Nanobody design against a colicin E3-like ribonuclease domain

The target is a bacterial colicin E3-like ribonuclease domain-containing protein.

Target sequence: MAGKPIPHPSILDEFEKLGARDGVQRWRSHGGKRLYEWDALHGEVEVYDRRGNHLGALDPHTGDLIKTARKGRRIDV

Starting nanobody, numbered sequentially along the chain: QVQLVESGGGLVQAGGSLRLSCAASGRTFSIYAMAWFRQAPGKEREFVAAVTRWGRTHYADSVKGRFTISRDNAKNTVFLQMNSLKPEDTAVYYCAAMLNVLPDLDESEFPYWGQGTQVTVSS

Predicted starting complex, target first:
């Protein structure tokens, strides 16, 4: 099943594209404090801190927090 | 993709007041955090005040109680009301913006900056 495409425009347009990690596209904020990944299954932007700890999921159009952090959820940085 | 233009700077006597404005253009203003920074000659640029997309404000200790930041999303404008001005407030004042996705702000995260407006406070 093909995942949901990244909408254009989206909040990801504001960030530096880093390329894929484990098949998941990653972006970095201007100052490097935040990392973002596209969740093609749910059509959401996952946000992480600079250490890779999950901070929540964002609406791709507005950046509104729509899901809170999941304890123990991490990505490799 | 966001352009910022400051205005309202000038020369004022110590104890006086000025109101700075920053007009924003480009993408939707209402999802950005807006901030003011300043830089005096020979010094590093320093944080002055910020307002989040939700209206929460933050101030440097040196300006608390004297400066007020506010925003008008209908006019795509952020303001800095500066009261009880001191000669040490003399600086170029810059408007800055960042996409505000989480409540905390970090000065290093601001990608968009205006050209600045000069404020000079004489004794």
């Amino acid at each position: 099943m093909a995942g949901k495409p990244i909408p254009h425009p989206s909040i990801l347009d504001e960030f530096e594209k880093l390329g894929a990690r484990d098949g998941v596209q990653r972006w970095r904020s201007h100052g490097g404090k935040r990392l973002y990944e596209w969740d093609a299954l749910h059509g959401e932007v996952e946000v992480y801190d600079r250490r890779g700890n999950h901070l929540g999921a964002l609406d791709p159009h507005t950046g509104d927090l729509i899901k809170t952090a999941r304890k123990g959820r991490r990505i490799d940085v | 993709q966001v352009q910022l233009v400051e205005s309202g700077g000038g020369l004022v006597q110590a104890g006086g007041s000025l109101r700075l404005s920053c007009a924003a253009s480009g993408r939707t203003f209402s999802i950005y955090a807006m901030a003011w920074f300043r830089q005096a000659p020979g010094k590093e640029r320093e944080f002055v005040a910020a307002v989040t997309r939700w209206g929460r404000t933050h101030y440097a200790d040196s300006v608390k109680g004297r400066f007020t930041i506010s925003r008008d999303n209908a006019k795509n404008t952020v303001f800095l009301q500066m009261n009880s001005l001191k000669p040490e407030d003399t600086a170029v004042y810059y408007c800055a913006a960042m996409l505000n996705v989480l409540p905390d702000l970090d000065e290093s995260e601001f990608p968009y900056w205006g050209q600045g407006t000069q404020v000079t406070v004489s004794s």

All structures and binding effects described here are computed predictions rather than experimental measurements.

The first candidate applies I31V+P111G to the starting design, which serves as the baseline. I31 in CDR1 grazes target T62, and P111 in CDR3 rests against target H30. Predicted binding is weaker. Valine sits more closely against T62, but glycine almost loses H30, so the missing proline ring may cost both contact and loop rigidity.

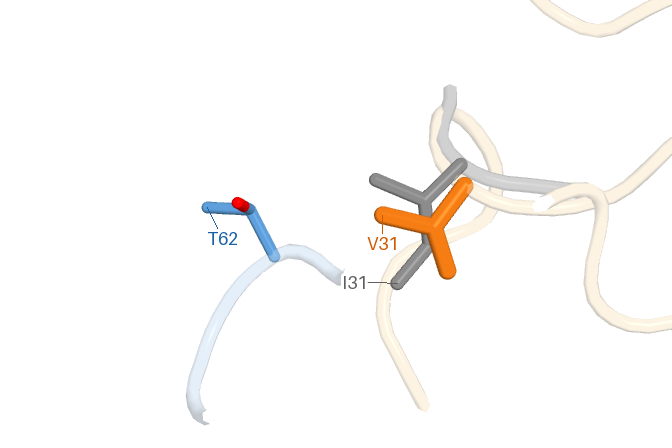
I31V near target T62, with the old side chain in gray, the new one in orange and target residues in blue. Dashes in these pictures mark polar contacts in a single prediction; the description keeps to bonds found in a majority of the models.

V101A+S108P alters CDR3, where V101 nestles against target Y36, L58 and G63, and S108 brushes target H30 and G31. Predicted binding is much weaker, and the complex cannot be modelled reliably. Alanine may leave a hydrophobic patch underfilled, or proline may distort the loop.

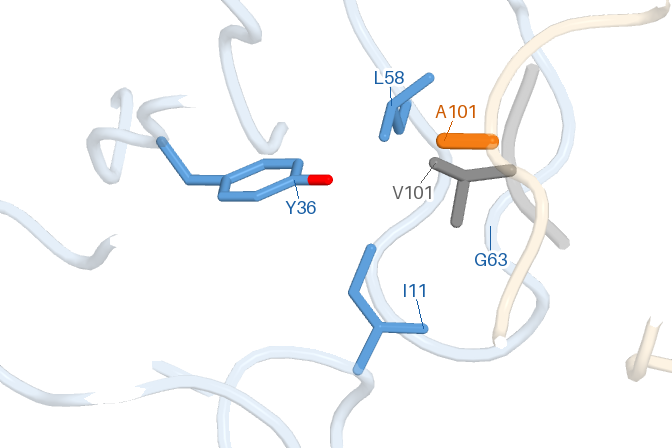
V101A with target I11, Y36, L58 and G63.

V101N+S108D puts polar residues at the same positions, on the hydrophobic patch and beside the target's H30 loop. The result is weaker predicted binding. N101 keeps L58 and G63 but loses Y36. D108 forms a backbone hydrogen bond with target G31, while binder E109 loses its bond to the backbone of target G32. An amide probably suits the nonpolar patch poorly, although either edit could be responsible.

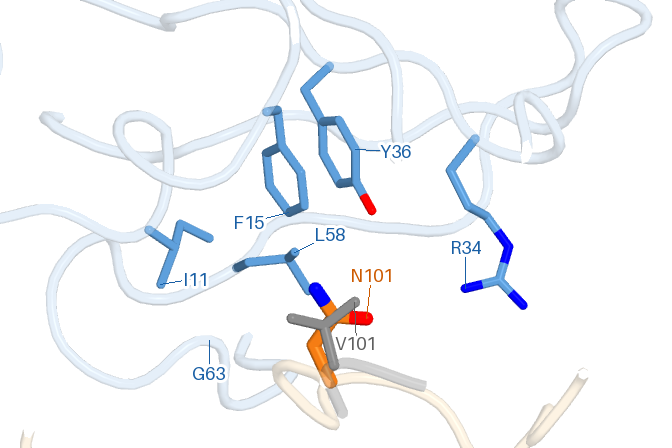
V101N with target I11, F15, R34, Y36, L58 and G63.

In D104Y+Y112K, both edits fall in CDR3. D104 forms a salt bridge with target R34, and Y112 lies against target E14 and hydrogen-bonds to it. Predicted binding is far weaker, with no dependable docking position. Tyrosine cannot replace the charge that pairs with R34, and lysine, though complementary to E14, may be a poor substitute for a ring.

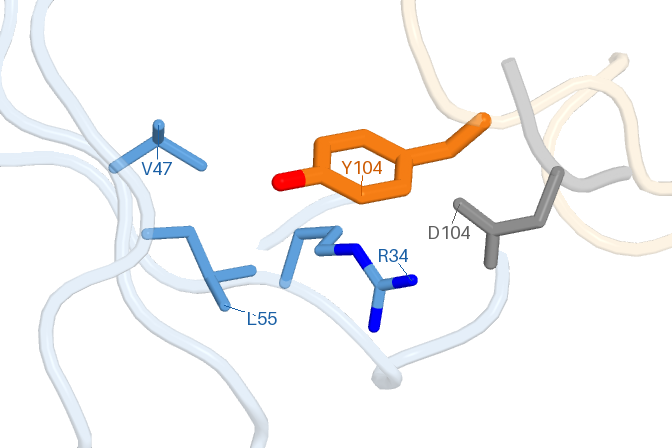
D104Y with target R34, V47 and L55.

The next candidate is L99S+E109T. In CDR3, L99 covers target I11, E14 and F15, while E109 hydrogen-bonds to target S29 and the backbone of G31, G32 and K33. Predicted binding becomes much weaker, and the binder's placement is uncertain. Serine offers little hydrophobic surface, and threonine is probably too short to reproduce glutamate's bonds.

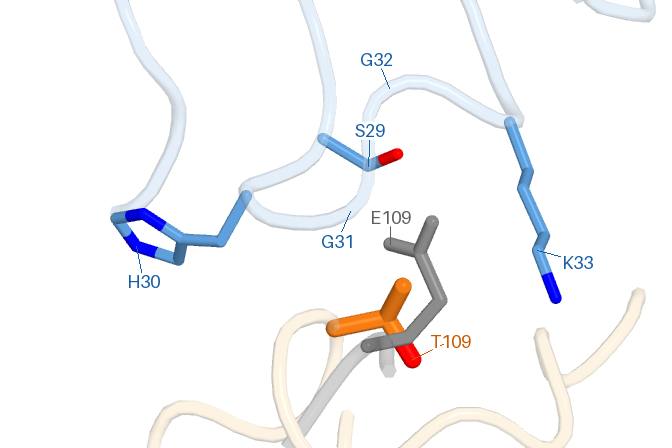
E109T with target S29, H30, G31, G32 and K33.

Y32R+E109Y replaces that same loop-binding glutamate along with Y32 in CDR1, which leans on target E14 and hydrogen-bonds to it. This too gives far weaker predicted binding and no trustworthy complex. Tyrosine at 109 has length but lacks a carboxylate to accept backbone hydrogen bonds. The loss of the ring at 32 may also contribute.

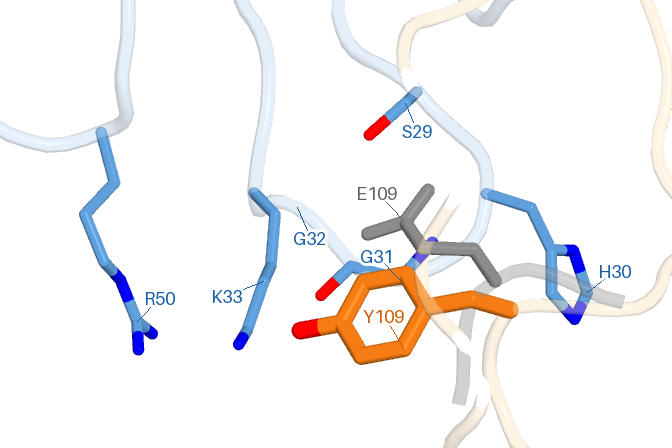
E109Y, overlaid on the earlier design's pose, with target S29, H30, G31, G32, K33 and R50.

L99V+L102F exchanges two CDR3 leucines, the first touching target I11, E14 and F15, the second target R34. Predicted binding is stronger, and this becomes the baseline. V99 retains E14 and F15, while F102 reaches beyond R34 to target V47, L55 and L65. Binder D104 also gains a salt bridge with target K33. Wider hydrophobic coverage is a plausible explanation, but neither edit is tested alone.

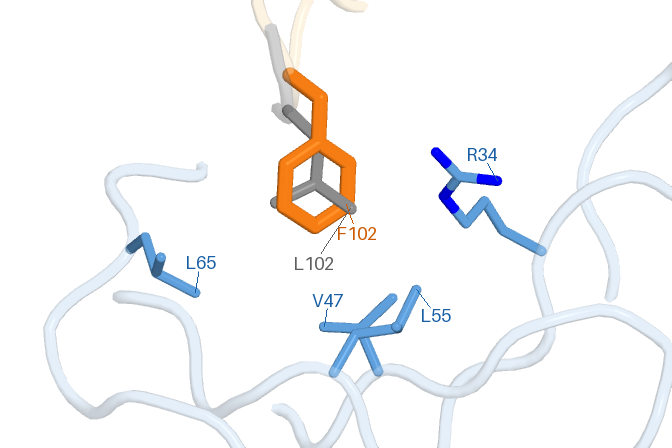
L102F with target R34, V47, L55 and L65.

R53N+V101F involves R53 in CDR2, which forms a salt bridge with target D64 and a hydrogen bond to the backbone of target T62, and V101, now resting on target L58. The candidate has weaker predicted binding. N53 hydrogen-bonds to both partners but gives up the charge pairing, and F101 finds no consistent contact, perhaps because it is too bulky. Small contact gains elsewhere do not compensate.

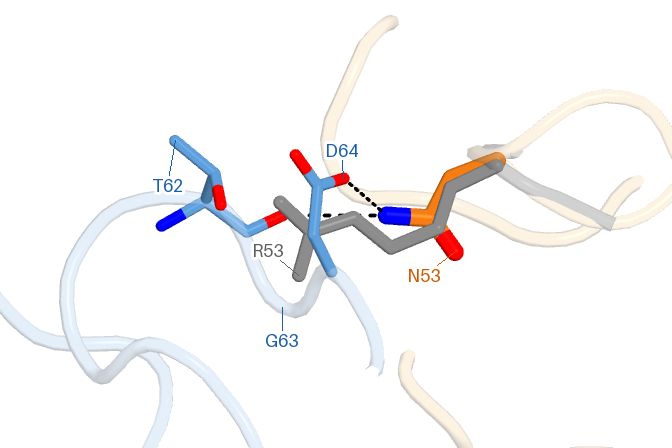
R53N with target T62, G63 and D64, with the old binder overlaid on the new pose.

With R53L+V99K, the edits fall on the arginine bonded to target T62 and D64 and the valine lying against target E14 and F15. Predicted binding is much weaker, and no convincing arrangement emerges. Leucine cannot make arginine's polar bonds, and lysine probably brings an unwelcome charge close to F15.

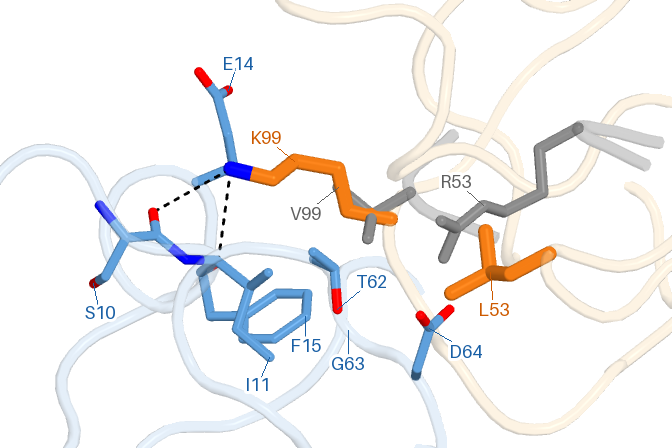
V99K and R53L with target S10, I11, E14, F15, T62, G63 and D64.

P111A+Y112H changes the end of CDR3, where P111 contacts target H30 and Y112 hydrogen-bonds to target E14. Stronger predicted binding makes this the new baseline. A111 and H112 preserve those interactions, and binder R27 gains contact with E14. A methyl group appears sufficient beside H30, and histidine can donate a hydrogen bond as tyrosine does, but such similar contacts do not clearly explain the gain.

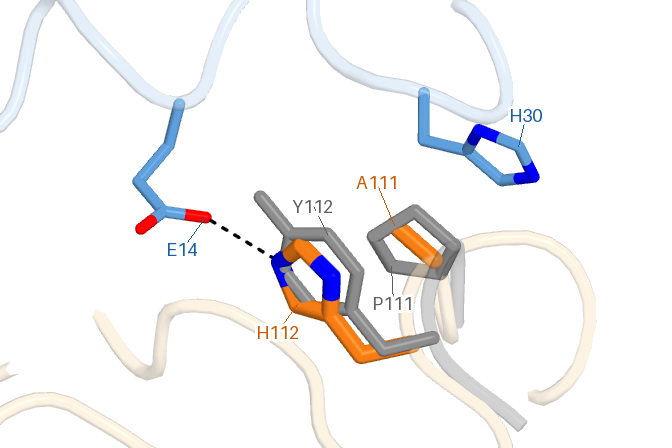
Y112H and P111A with target E14 and H30.

F102Y+H112F modifies the phenylalanine covering target R34, V47, L55 and L65 and the histidine bonded to target E14. Predicted binding turns out far weaker. Y102 keeps only L65, and F112 makes just a glancing contact with E14. The pair probably misplaces polarity twice, adding a hydroxyl at a hydrophobic site and removing a donor beside a carboxylate.

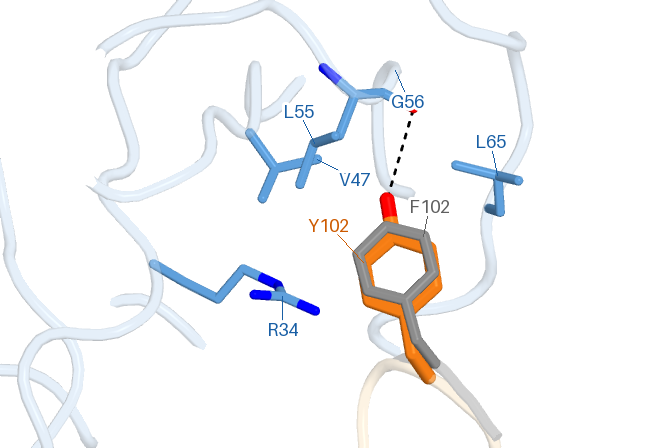
F102Y with target R34, V47, L55, G56 and L65.

F102W+S108D again replaces the ring on the target's R34 and L55 patch, together with the serine skimming target H30 and G31. Predicted binding is much weaker than the baseline's. Both new residues keep their predecessors' contacts, but binder D104 loses its salt bridge with R34, and binder E109 its bond to target G32. Tryptophan may displace its neighbors, although the G32 bond also disappeared with the earlier S108D, which casts suspicion on the aspartate.

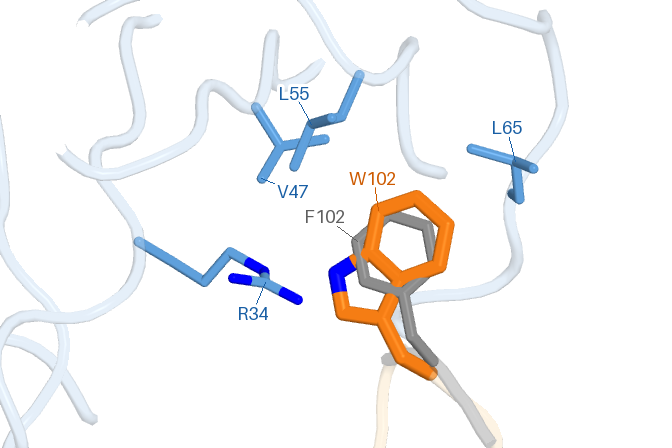
F102W with target R34, V47, L55 and L65.

In R27H+V101Y, the CDR1 arginine being replaced forms salt bridges with target D13 and E14 and bonds to the backbone of target S10, while V101 touches target L58. The outcome is far weaker predicted binding. H27 makes no lasting contact. Y101 still meets L58, but binder R53 loses its bond to target T62, and binder F102 leaves target R34. A large ring at 101 may push these neighbors out of position.

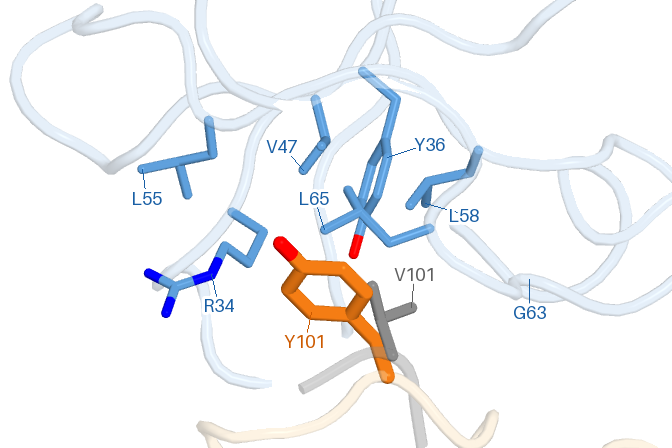
V101Y with target R34, Y36, V47, L55, L58, G63 and L65.

R53L+V101T substitutes the arginine that holds target T62 and D64 and the valine on target L58. Predicted binding is again much weaker. L53 merely rests against T62, and T101 keeps L58. Contacts shift elsewhere, with binder W54 meeting D64 and binder F102 losing target R34. The missing polar bonds at 53 are a likely cost, possibly compounded by threonine's hydroxyl on a nonpolar surface.

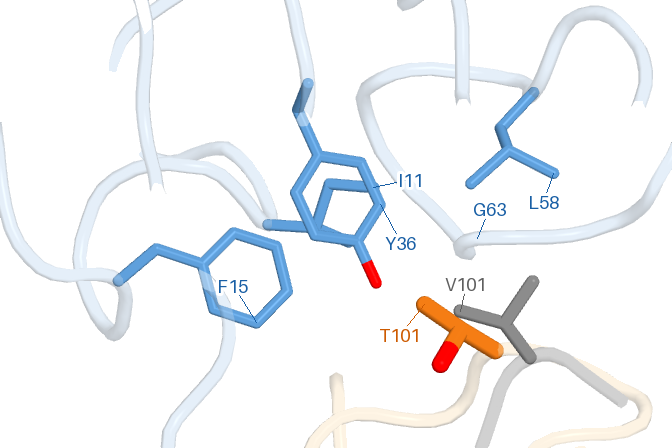
V101T with target I11, F15, Y36, L58 and G63.

R27N+F102L replaces the arginine engaging target S10, D13 and E14 and the phenylalanine spanning target R34, V47, L55 and L65. Predicted binding is stronger, and both edits enter the baseline. N27 makes only a hydrogen bond to E14, and the restored leucine keeps R34, L55 and L65. These reduced contacts do not explain the improvement, but they suggest that neither the salt bridges at 27 nor a ring at 102 is essential.

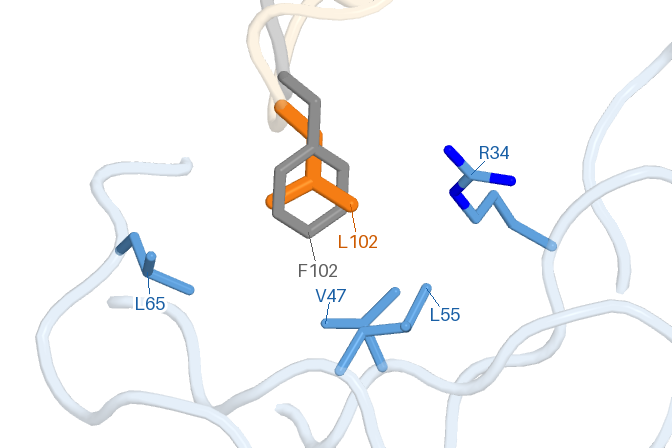
F102L with target R34, V47, L55 and L65.

R53Y+V101T revisits the arginine paired with target T62 and D64 and the valine, which now touches target Y36, L58 and G63 again. This pair gives much weaker predicted binding. Y53 settles on no target residue, T101 loses G63, and binder N27 and I31 both let go of target E14. As with leucine at 53, losing the charge pairing with D64 probably matters, though T101 may share the blame.

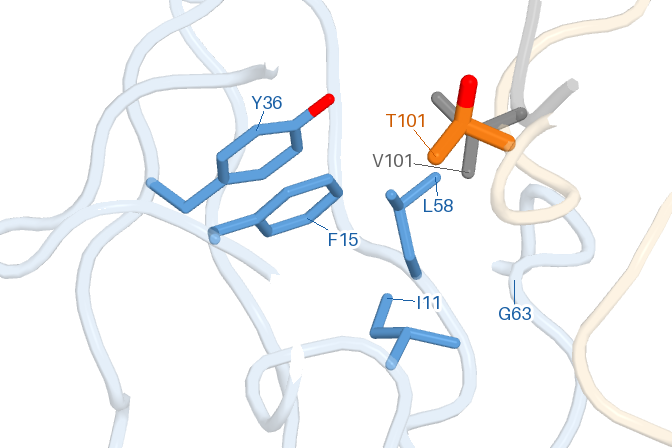
V101T with target I11, F15, Y36, L58 and G63.

S108T+E109V changes the serine lightly touching target H30, G31 and K33 and the glutamate bonded to target S29 and the backbone from H30 to K33. Predicted binding is far weaker, and the complex has no reliable model. Valine's side chain cannot form hydrogen bonds, so the result fits the earlier indications that this loop needs a carboxylate.

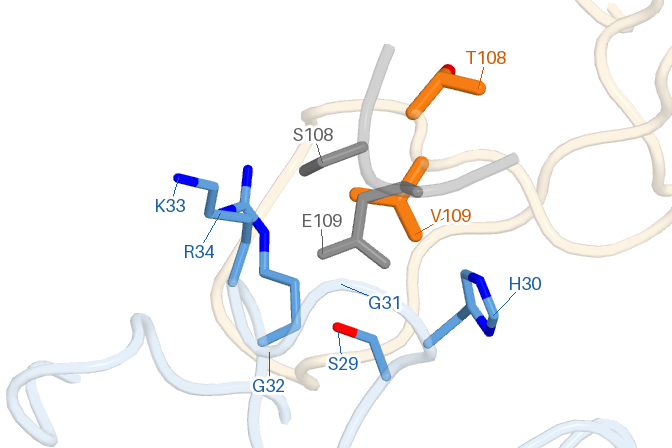
E109V and S108T, overlaid on the earlier design's pose, with target S29, H30, G31, G32, K33 and R34.

The best design overall carries R27N+L99V+P111A+Y112H, with position 102 back at its original leucine. Its predicted binding is much stronger than that of the starting nanobody, and its interface is modelled with confidence.

Final sequence: QVQLVESGGGLVQAGGSLRLSCAASGNTFSIYAMAWFRQAPGKEREFVAAVTRWGRTHYADSVKGRFTISRDNAKNTVFLQMNSLKPEDTAVYYCAAMVNVLPDLDESEFAHWGQGTQVTVSS

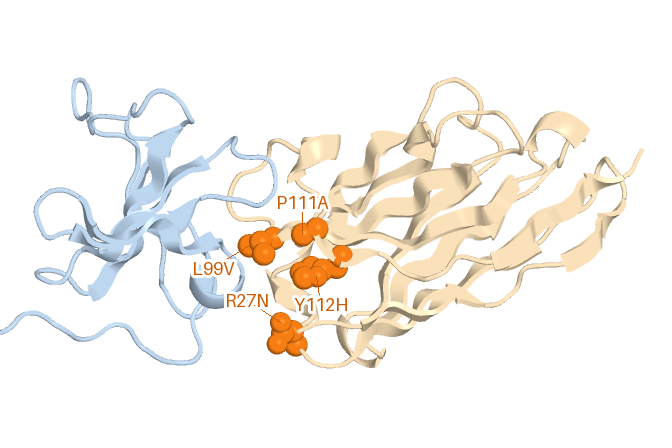
The final complex, with the target in pale blue, the binder in pale orange and side chains that differ from the start as orange spheres.

Because the edits come in pairs, preferences at single positions remain inferences. The predictions favor a binder that covers the target's hydrophobic surface with modestly sized nonpolar side chains from CDR3: valine at 99 against target E14 and F15, valine at 101 against target Y36, L58 and G63, and leucine or phenylalanine at 102 against target R34, L55 and L65. Around this core they favor matched polar groups: binder E109 for the target's S29 to K33 loop, binder R53 for target T62 and D64, and binder D104 for target R34. Target E14 is best met by hydrogen-bond donors, here binder N27, Y32 and H112, while alanine at 111 suffices for target H30.

The changes to avoid, on these predictions, are polar residues at 99 or 101, alanine or an aromatic ring at 101, tyrosine or tryptophan at 102, glycine at 111, and lysine or phenylalanine at 112. Every candidate that replaces binder R53, D104, S108 or E109 has weaker predicted binding, so these residues are best retained.